# Minibinder design against a Planctomycetia DUF433 protein

A tryptophan on a long helix is the landmark of this site on a DUF433 domain-containing protein from Planctomycetia. Leucines and arginines follow it along the chain, and a largely polar patch lies nearby.

Target sequence: MTEATPEYVTQTSEGACRIAGTRVSLDSIVHAYWDGRMPEAIAADFPTLSVEQVHGAIAFYLRNKAQIDRHIREQKTRWQSLQRESTDKHGALLKRLRESSRQPTQE

Starting binder, 63 residues: SGERLVNLFLAIQGFLEMKGLDEEFEKYVEENADTVTEESLEEEFKKIVSDDEYIEFKYYFSN

This is the structural model for those sequences.
Amino acid sequence: MTEATPEYVTQTSEGACRIAGTRVSLDSIVHAYWDGRMPEAIAADFPTLSVEQVHGAIAFYLRNKAQIDRHIREQKTRWQSLQRESTDKHGALLKRLRESSRQPTQE
Amino acid sequence: SGERLVNLFLAIQGFLEMKGLDEEFEKYVEENADTVTEESLEEEFKKIVSDDEYIEFKYYFSN
């Protein structure tokens, strides 16, 4: 039986978790938490959040830690893969970017 | 250096591809390749993403 969504975190139809009533992603709070930031400092980074909402998000994370840890790790791996693909795909553009910064085109 | 500019482009483009928000940024860079700077890439990126996505990128993906 799926437990009712806590008032602090909601899930979009695509499965992304957000702080209820805001556009702040749970992933952003988790990253800050992993970095060792105190809840008050986290709330300062996100002006739309109260300290209570930050604590609620952290509690939700800890309740679902295995799933959320896996999700975030998979996103990092995917980002690295996309960077490699982009390097291959945009070769001509990358060459232009390198040349532009070395040889100003303004005459 | 031009490698710093390239590395910033690749980092942002990959992040945006993950979010499904990459088409506008790619077009901007292609159309402005001769004039973009690290600063202009950052400014365009900030127009596309939410504040929380920008913070996520700065803390987790850009370092």
């Amino acid at each position: 039986m799926t437990e009712a969504t806590p008032e602090y975190v909601t899930q979009t139809s695509e499965g992304a978790c957000r702080i209820a009533g805001t556009r702040v992603s749970l992933d952003s709070i988790v990253h800050a938490y992993w970095d060792g930031r105190m809840p008050e400092a986290i709330a300062a980074d996100f002006p739309t959040l109260s300290v209570e909402q930050v604590h609620g998000a952290i509690a939700f994370y800890l309740r679902n830690k295995a799933q959320i840890d896996r999700h975030i790790r998979e996103q990092k791996t995917r980002w690295q893969s996309l960077q490699r693909e982009s390097t291959d795909k945009h070769g001509a553009l990358l060459k232009r970017l390198r040349e532009s910064s070395r040889q100003p085109t303004q005459e | 250096s031009g490698e710093r500019l390239v590395n910033l482009f690749l980092a942002i483009q990959g992040f945006l591809e993950m979010k499904g928000l990459d088409e506008e940024f790619e077009k901007y860079v292609e159309e402005n390749a001769d004039t973009v700077t690290e600063e202009s890439l950052e400014e365009e990126f900030k127009k596309i993403v939410s504040d929380d996505e920008y913070i996520e990128f700065k803390y987790y993906f850009s370092n």

The binder's helices 1 and 2 meet the target's leucine-rich stretch, helix 4 covers the polar patch, and helices 1 and 4 both reach the target's Trp79. All structures and binding outcomes here come from a model's predictions, with nothing measured experimentally. Each round mutates the working design, meaning the best binder so far, and is compared with it.

## The leucine stretch and the polar patch

Round 1 tests p.Phe15Tyr/p.Ala33Trp. Phe15 in helix 1 grazes the target's Trp79, and Ala33 in a loop rests against its Arg96. The variant is predicted to bind about as tightly and is not kept. Trp33 adds contact with target Ser100, but binder Asp34 loses its salt bridge to Arg96, so gains and losses may cancel.

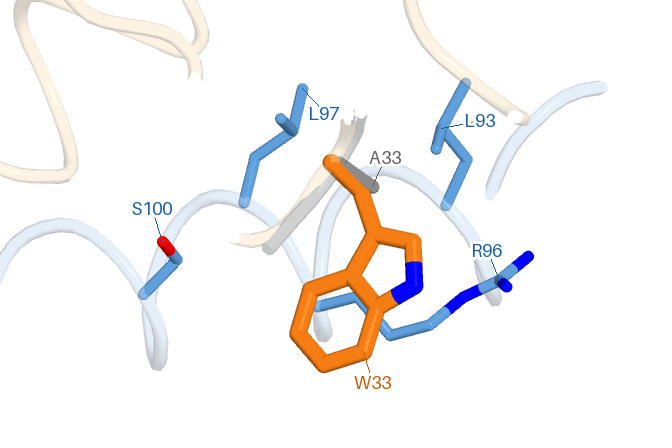
The p.Ala33Trp mutation, with the old side chain gray, the new one orange, and target residues including Arg96 and Ser100 blue. The close-ups each come from a single predicted structure, whose polar contacts are dashed; the discussion ignores those that don't recur across predictions.

Round 2 combines p.Val6Asn/p.Gly14Ile/p.Glu56Lys/p.Phe61Met. In helix 1, Val6 meets target Leu94 and Arg98, and Gly14 skims target Trp79 and Leu82. In helix 4, Glu56 sits near the target's like-charged Asp27, and Phe61 touches its Trp79. The combination is predicted to bind more weakly and is dropped, although Lys56 pairs with Asp27 and Ile14 gains contacts. Polar Asn6 beside a leucine may be the cost, but no mutation is isolated.

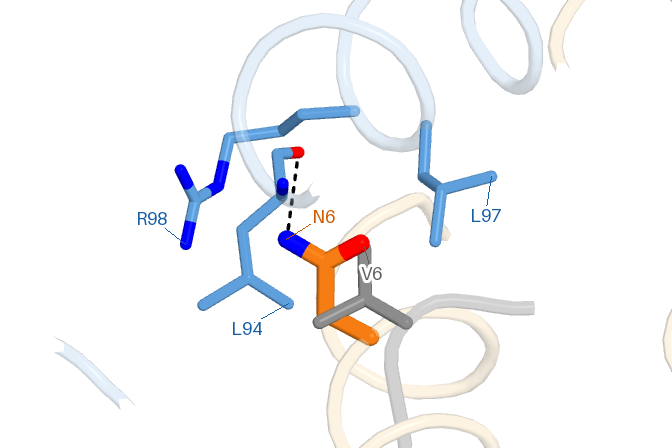
Close-up of p.Val6Asn with target Leu94, Leu97 and Arg98.

Round 3 makes p.Phe9Tyr/p.Val29Phe/p.Asp52Asn/p.Tyr59Leu. Phe9 in helix 1 and Val29 in helix 2 share the target's Leu93 and Leu97. In helix 4, Asp52 hydrogen-bonds to the backbone of target Ser25, and Tyr59 lies against target Asp45. By the model, this variant is far less likely to bind, and it is discarded. It cannot be placed reliably on the target, so crowding at the leucines or a weakened backbone bond are only guesses.

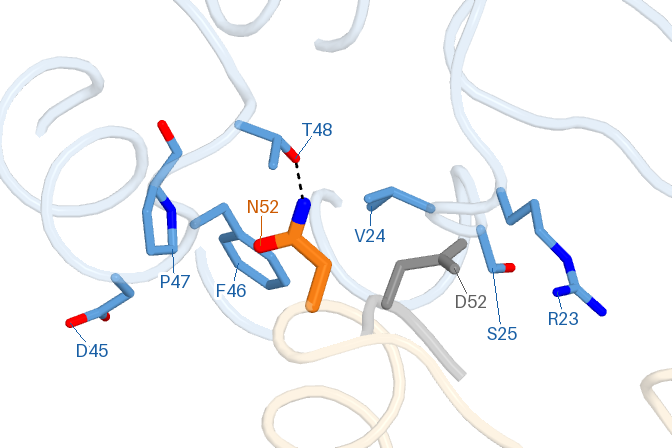
The p.Asp52Asn site with target Arg23, Val24, Ser25 and Phe46.

Round 4 tries p.Leu10Trp/p.Tyr59Lys. Leu10 in helix 1 contacts target Ser86 and Leu94, while Tyr59 borders target Asp45. The pair is predicted to bind far more weakly and is left behind. No dependable complex emerges. Tryptophan may be too bulky at position 10, or position 59 may need a ring.

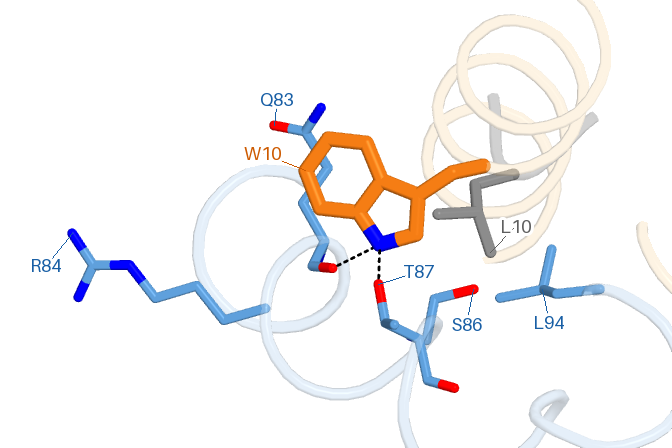
A view of p.Leu10Trp with target Ser86, Thr87 and Leu94.

Round 5 changes helix 1 with p.Glu3Asp/p.Phe9Asp/p.Leu10Phe/p.Glu17Asp. Glu3 forms a salt bridge with the target's Arg98, Phe9 and Leu10 cover the surface around its Leu94, and Glu17 touches its Leu82. The result is much less likely to bind, by the model, and the starting design stays. Asp3 loses the bridge, Asp9 and Asp17 hardly reach the target, and Phe10 meets target Thr87 and Leu94. Replacing a ring with a charge among leucines is a likely contributor.

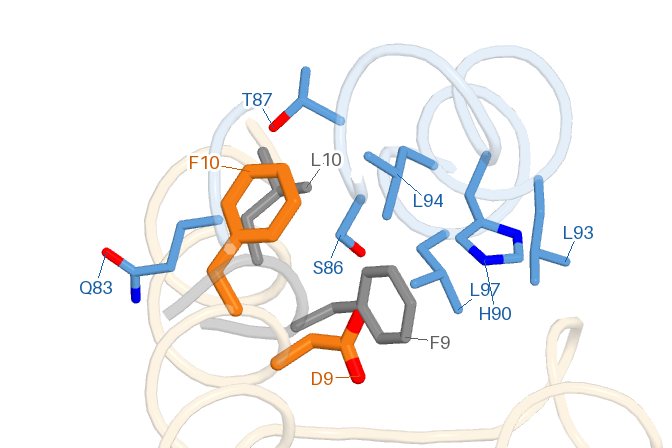
The p.Phe9Asp/p.Leu10Phe pair with target Thr87, Leu93, Leu94 and Leu97.

## Helix 4, from the target's Trp79 to its Ser25

Round 6 applies p.Phe61Tyr to a ring that leans on target Trp79. This variant is predicted to bind more tightly and becomes the working design. Tyr61 itself only brushes Trp79, while binder Asn63 gains a backbone hydrogen bond with target Lys76 and binder Leu10 reaches target Gln83. Other contacts are lost. The binder may settle differently, since the local contact does not explain the gain.

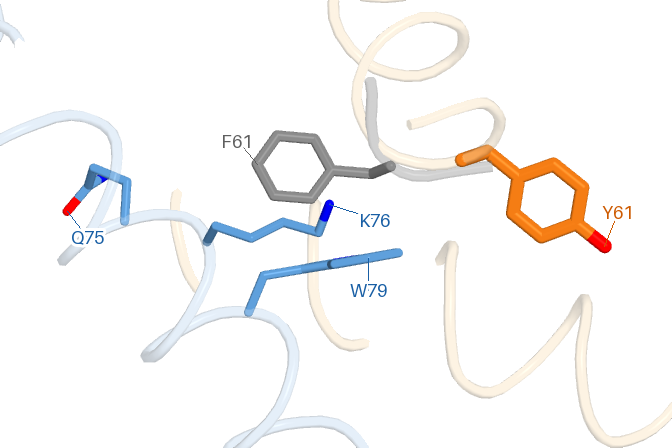
Close-up of p.Phe61Tyr with target Gln75, Lys76 and Trp79.

Round 7 introduces p.Gly14Ala/p.Tyr59Trp. Gly14 has little contact with the target's Trp79 and Leu82, and Tyr59 now lies against its His31 and Ala32, hydrogen-bonding to its Arg37. By the model, the pair is more likely to bind, and both mutations carry forward. Ala14 meets target Leu82 and Gln83, and Trp59 spans target His31 and Trp34. A helix-favoring methyl group and a broader ring beside aromatic residues could each help, but their shares are unknown.

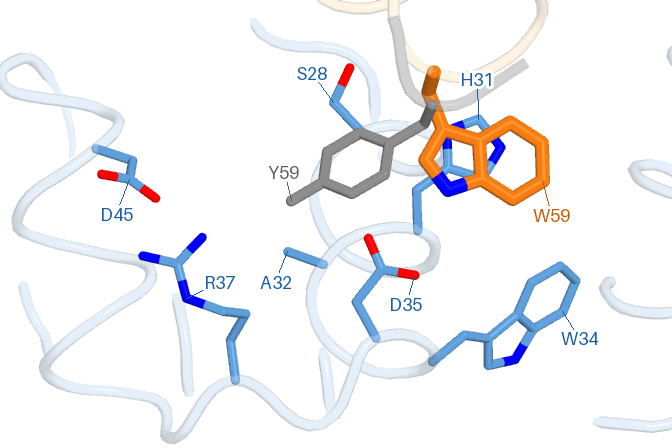
The p.Tyr59Trp site with target His31, Ala32, Trp34 and Arg37.

Round 8 tests p.Ser62Asn, at a helix 4 position without lasting target contact. Predicted binding is essentially unchanged, and serine stays. Asn62 also leaves the target alone, which probably explains the indifference.

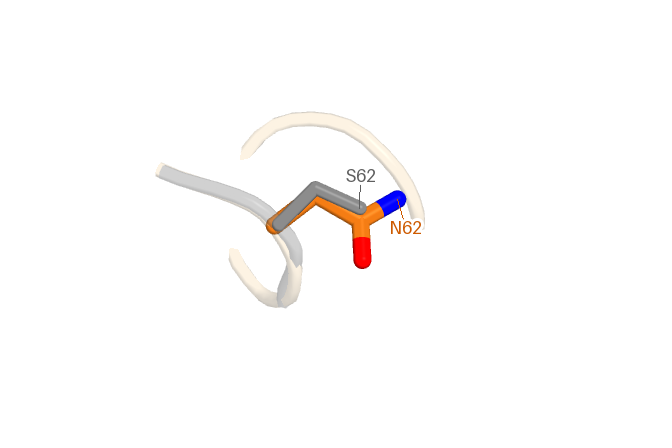
Close-up of p.Ser62Asn, with no target residue near enough to draw.

Round 9 makes p.Glu56Gln, changing the acid that lies near target Asp27. The variant is predicted to bind more tightly and takes over as the working design. Gln56 hydrogen-bonds to target Ser25 and Ser28, and binder Trp59 gains a hydrogen bond to target Asp35. The amide likely removes charge repulsion while preserving size and polarity.

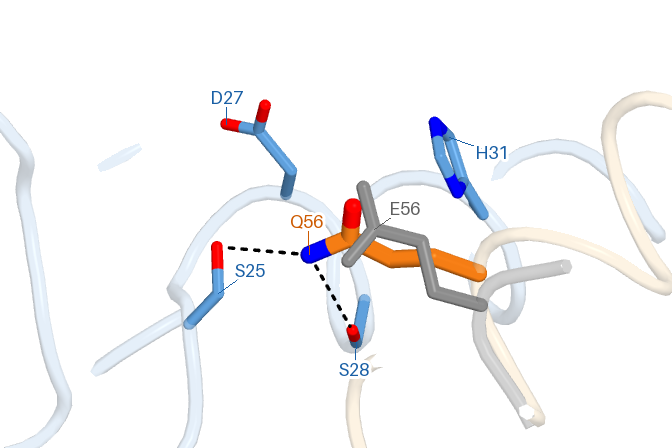
A view of p.Glu56Gln with target Ser25, Asp27 and Ser28.

Round 10 tries p.Tyr60Phe, where the tyrosine sits among target His31, Lys76 and Trp79. The model finds it about as likely to bind, so Tyr60 remains. Phe60 keeps those neighbors and adds target Gln75, suggesting that the hydroxyl contributes little.

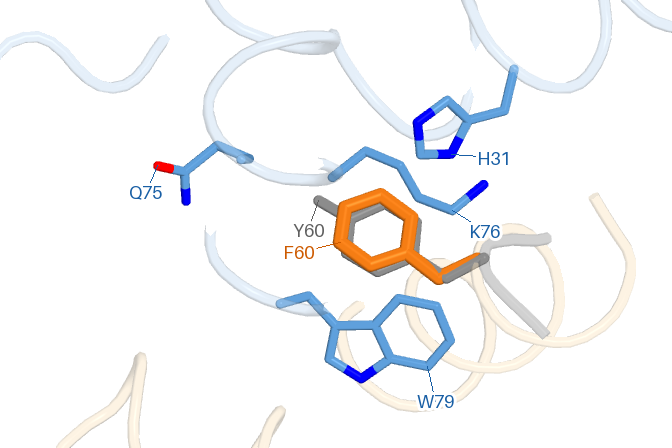
The p.Tyr60Phe site with target His31, Gln75, Lys76 and Trp79.

Round 11 applies p.Gln56Tyr to the amide bonded to target Ser25 and Ser28. This design is predicted to bind far more weakly, and Gln56 stays. Tyr56 lies against target Asp27, Ser28 and His31 and hydrogen-bonds to the histidine. Glutamine's serine bonds disappear, however, as does the bond from binder Asp52 to Ser28. The ring probably disrupts a compact polar network.

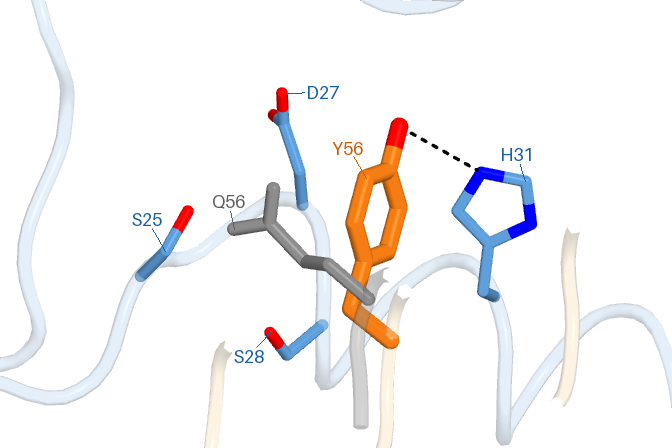
Close-up of p.Gln56Tyr with target Ser25, Asp27, Ser28 and His31.

## Helices 2 and 4 at the target's His90 and Phe46

Round 12 combines p.Glu26Leu/p.Glu30Tyr/p.Asp52Trp/p.Phe57Met. In helix 2, Glu26 hydrogen-bonds to the target's His90 and Glu30 touches its Leu93. In helix 4, Asp52 bonds to target Ser25 and Ser28, and Phe57 grazes target Trp79. By the model, the variant is far less likely to bind, and it is dropped. Leu26 and Trp52 lose those hydrogen bonds, though Tyr30 makes one to His90. Trp52 also replaces binder Ile55 against target Phe46. Losing Asp52 is a plausible cause, but it is not tested alone.

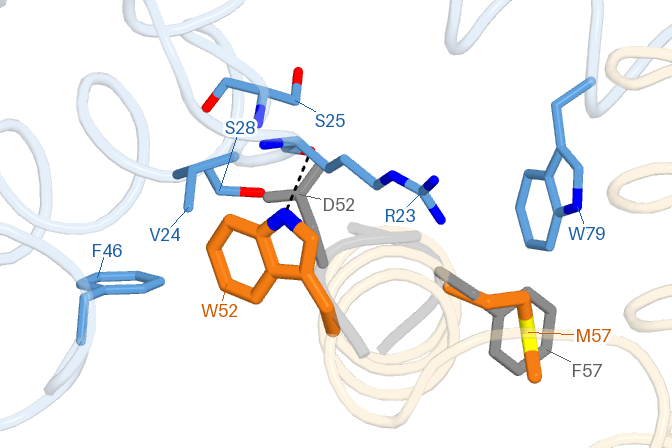
The p.Asp52Trp/p.Phe57Met pair with target Ser25, Ser28, Phe46 and Trp79.

## The middle of helix 1

Round 13 tests p.Ala11Tyr. Ala11 sits against target Trp79 and hydrogen-bonds to it through the backbone. The mutant is predicted to bind much more weakly and is set aside. Tyr11 preserves both interactions and adds target Gln83, so the contacts do not explain the drop. A large ring may strain this close approach.

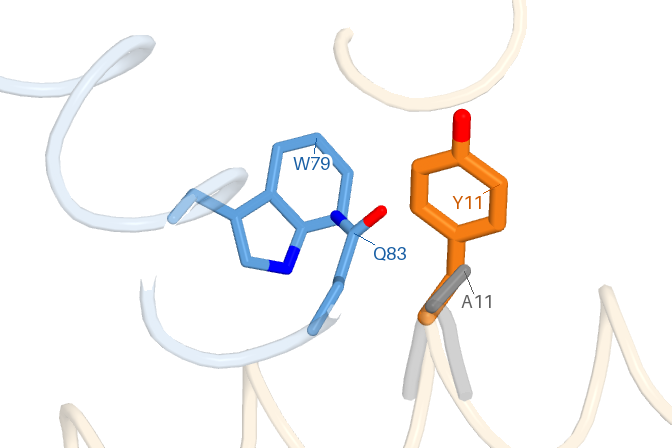
A view of p.Ala11Tyr with target Trp79 and Gln83.

Round 14 makes p.Ala14Phe/p.Glu17Trp. Ala14 nestles against the target's Leu82 and Gln83, and Glu17 now forms a salt bridge with its Lys89. Binding is far less likely, by the model, and neither mutation is kept. The binder has no well-defined placement. Two large rings may hold the helices apart, which would fit the predicted weakening with bulky Ile14 in round 2.

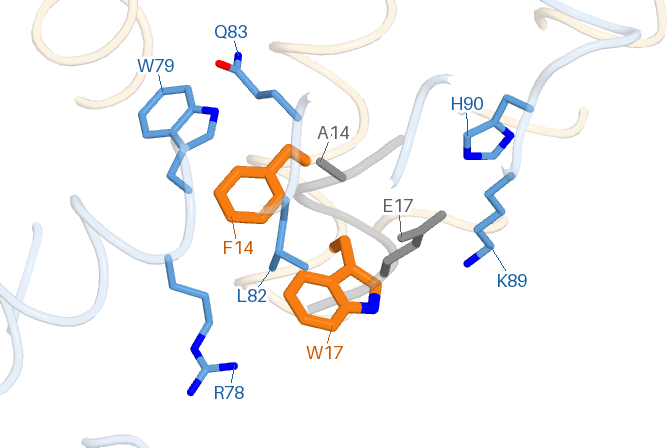
The p.Ala14Phe/p.Glu17Trp pair with target Trp79, Leu82, Gln83 and Lys89.

Round 15 introduces p.Leu10Val, shortening a side chain that meets target Ser86 and Leu94. It is predicted to bind about equally well, and Leu10 is retained. Val10 reaches the same partners, so a smaller aliphatic residue appears sufficient.

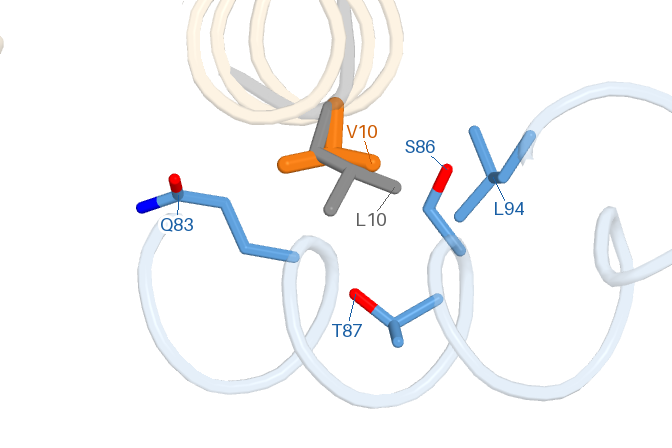
Close-up of p.Leu10Val with target Ser86 and Leu94.

Round 16 tries p.Gln13His/p.Leu41Met. Gln13 touches target His90, while Leu41 in helix 3 has no regular target partner. The model rates the pair about as likely to bind, leaving the working design unchanged. His13 still meets His90 and Met41 stays out of the interface, consistent with two mild substitutions.

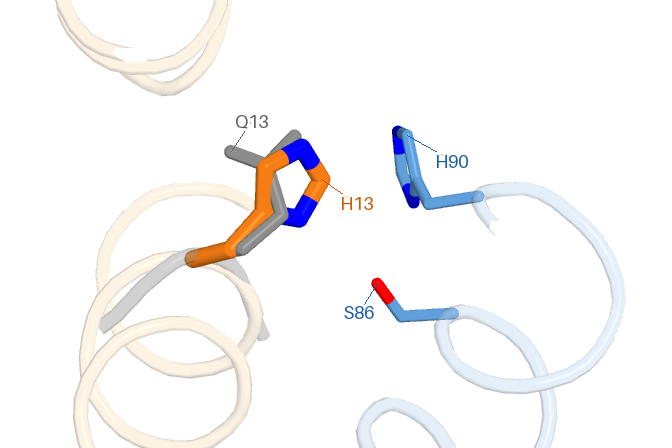
The p.Gln13His site with target Ser86 and His90.

## Along helices 1 and 4

Round 17 combines p.Gln13His/p.Glu17Lys/p.Ser50Asp/p.Ile55Arg. Gln13 contacts the target's His90, Glu17 pairs with its Lys89, and Ile55 in helix 4 leans on its Phe46. Ser50, in a loop, makes no persistent target contact. The variant is predicted to bind more tightly, and all four mutations enter the working design.

Asp50 forms a salt bridge with target Arg23. Arg55 keeps the Phe46 contact and hydrogen-bonds to the backbone of target Asp45. His13 bonds to target Ser86, and Lys17 gives up the Lys89 bridge to lie along target Leu82. The new polar links at positions 50 and 55 plausibly help, but no single mutation can be credited.

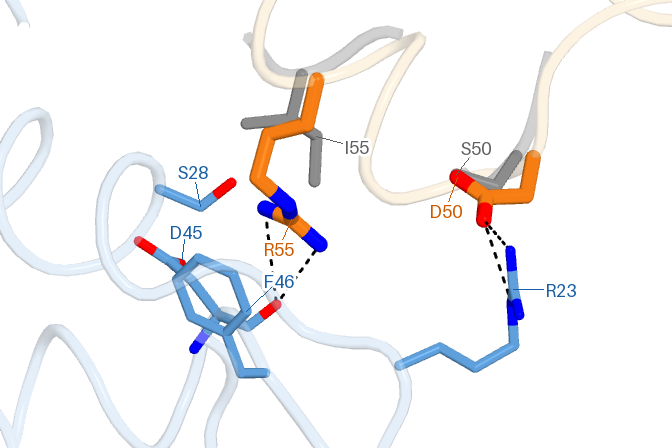
The p.Ser50Asp/p.Ile55Arg pair with target Arg23, Asp45 and Phe46.

Round 18 applies p.Leu5Ala to a helix 1 residue touching target Leu97. Predicted binding holds about level, and Leu5 stays. Ala5 loses the contact, but binder Val6 picks up Leu97 and may compensate.

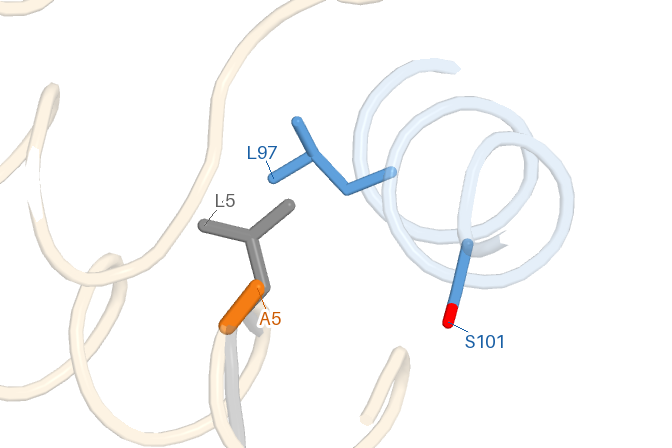
A view of p.Leu5Ala with target Leu97 and Ser101.

Round 19 tests p.Tyr61Met, with Tyr61 now resting against target Trp79. The variant is predicted to bind about as tightly and is not adopted. Met61 also lies against Trp79, suggesting that a flexible nonpolar chain can stand in for the ring in this background.

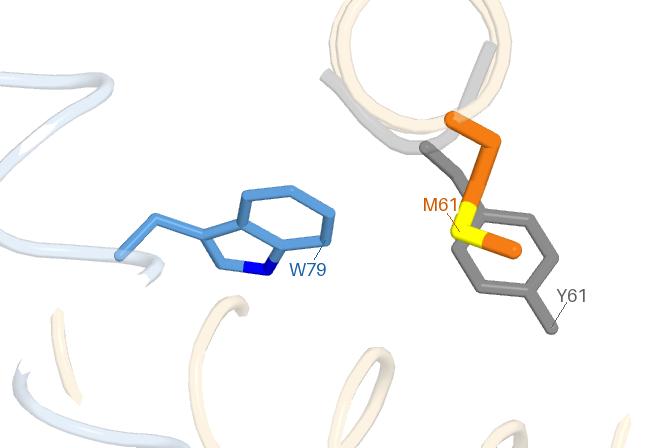
Close-up of p.Tyr61Met with target Trp79.

## The whole interface

The best design comes from round 17 and carries p.Gln13His/p.Gly14Ala/p.Glu17Lys/p.Ser50Asp/p.Ile55Arg/p.Glu56Gln/p.Tyr59Trp/p.Phe61Tyr. It is predicted to bind far more tightly than the starting binder, and the model is confident in its interface.

Final sequence: SGERLVNLFLAIHAFLKMKGLDEEFEKYVEENADTVTEESLEEEFKKIVDDDEYRQFKWYYSN

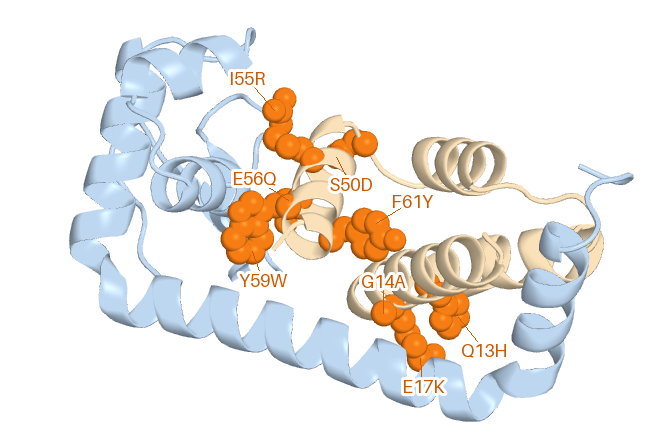
The final complex, with the target pale blue, the binder pale orange, and side chains that differ from the start as orange spheres.

Along the target's leucine stretch, the predictions favor a nonpolar binder face of Val6, Phe9, Val29 and leucine or valine at position 10, flanked by Glu3 and Asp34 pairing with target arginines. Much of that evidence comes from combined mutations. Near the target's Trp79, they favor alanine at binder positions 11 and 14, tyrosine or phenylalanine at 60, and tyrosine or methionine at 61.

At the polar patch, the favored binder has Asp50 facing target Arg23, Asp52 bonding to target Ser25 and Ser28, Arg55 over target Phe46, and Trp59 against target His31 and Trp34. Neutral glutamine is preferred at binder position 56. Its own hydrogen bonds are not evident in the final complex, so relief of repulsion may be its main contribution.

The clearest choices to avoid, by these predictions, are tyrosine at binder positions 11 or 56 and glutamate at 56 beside the target's Asp27. With less certainty, the predictions also disfavor large rings at binder positions 10 and 14, polar or charged residues at 6 and 9, and replacing Asp52.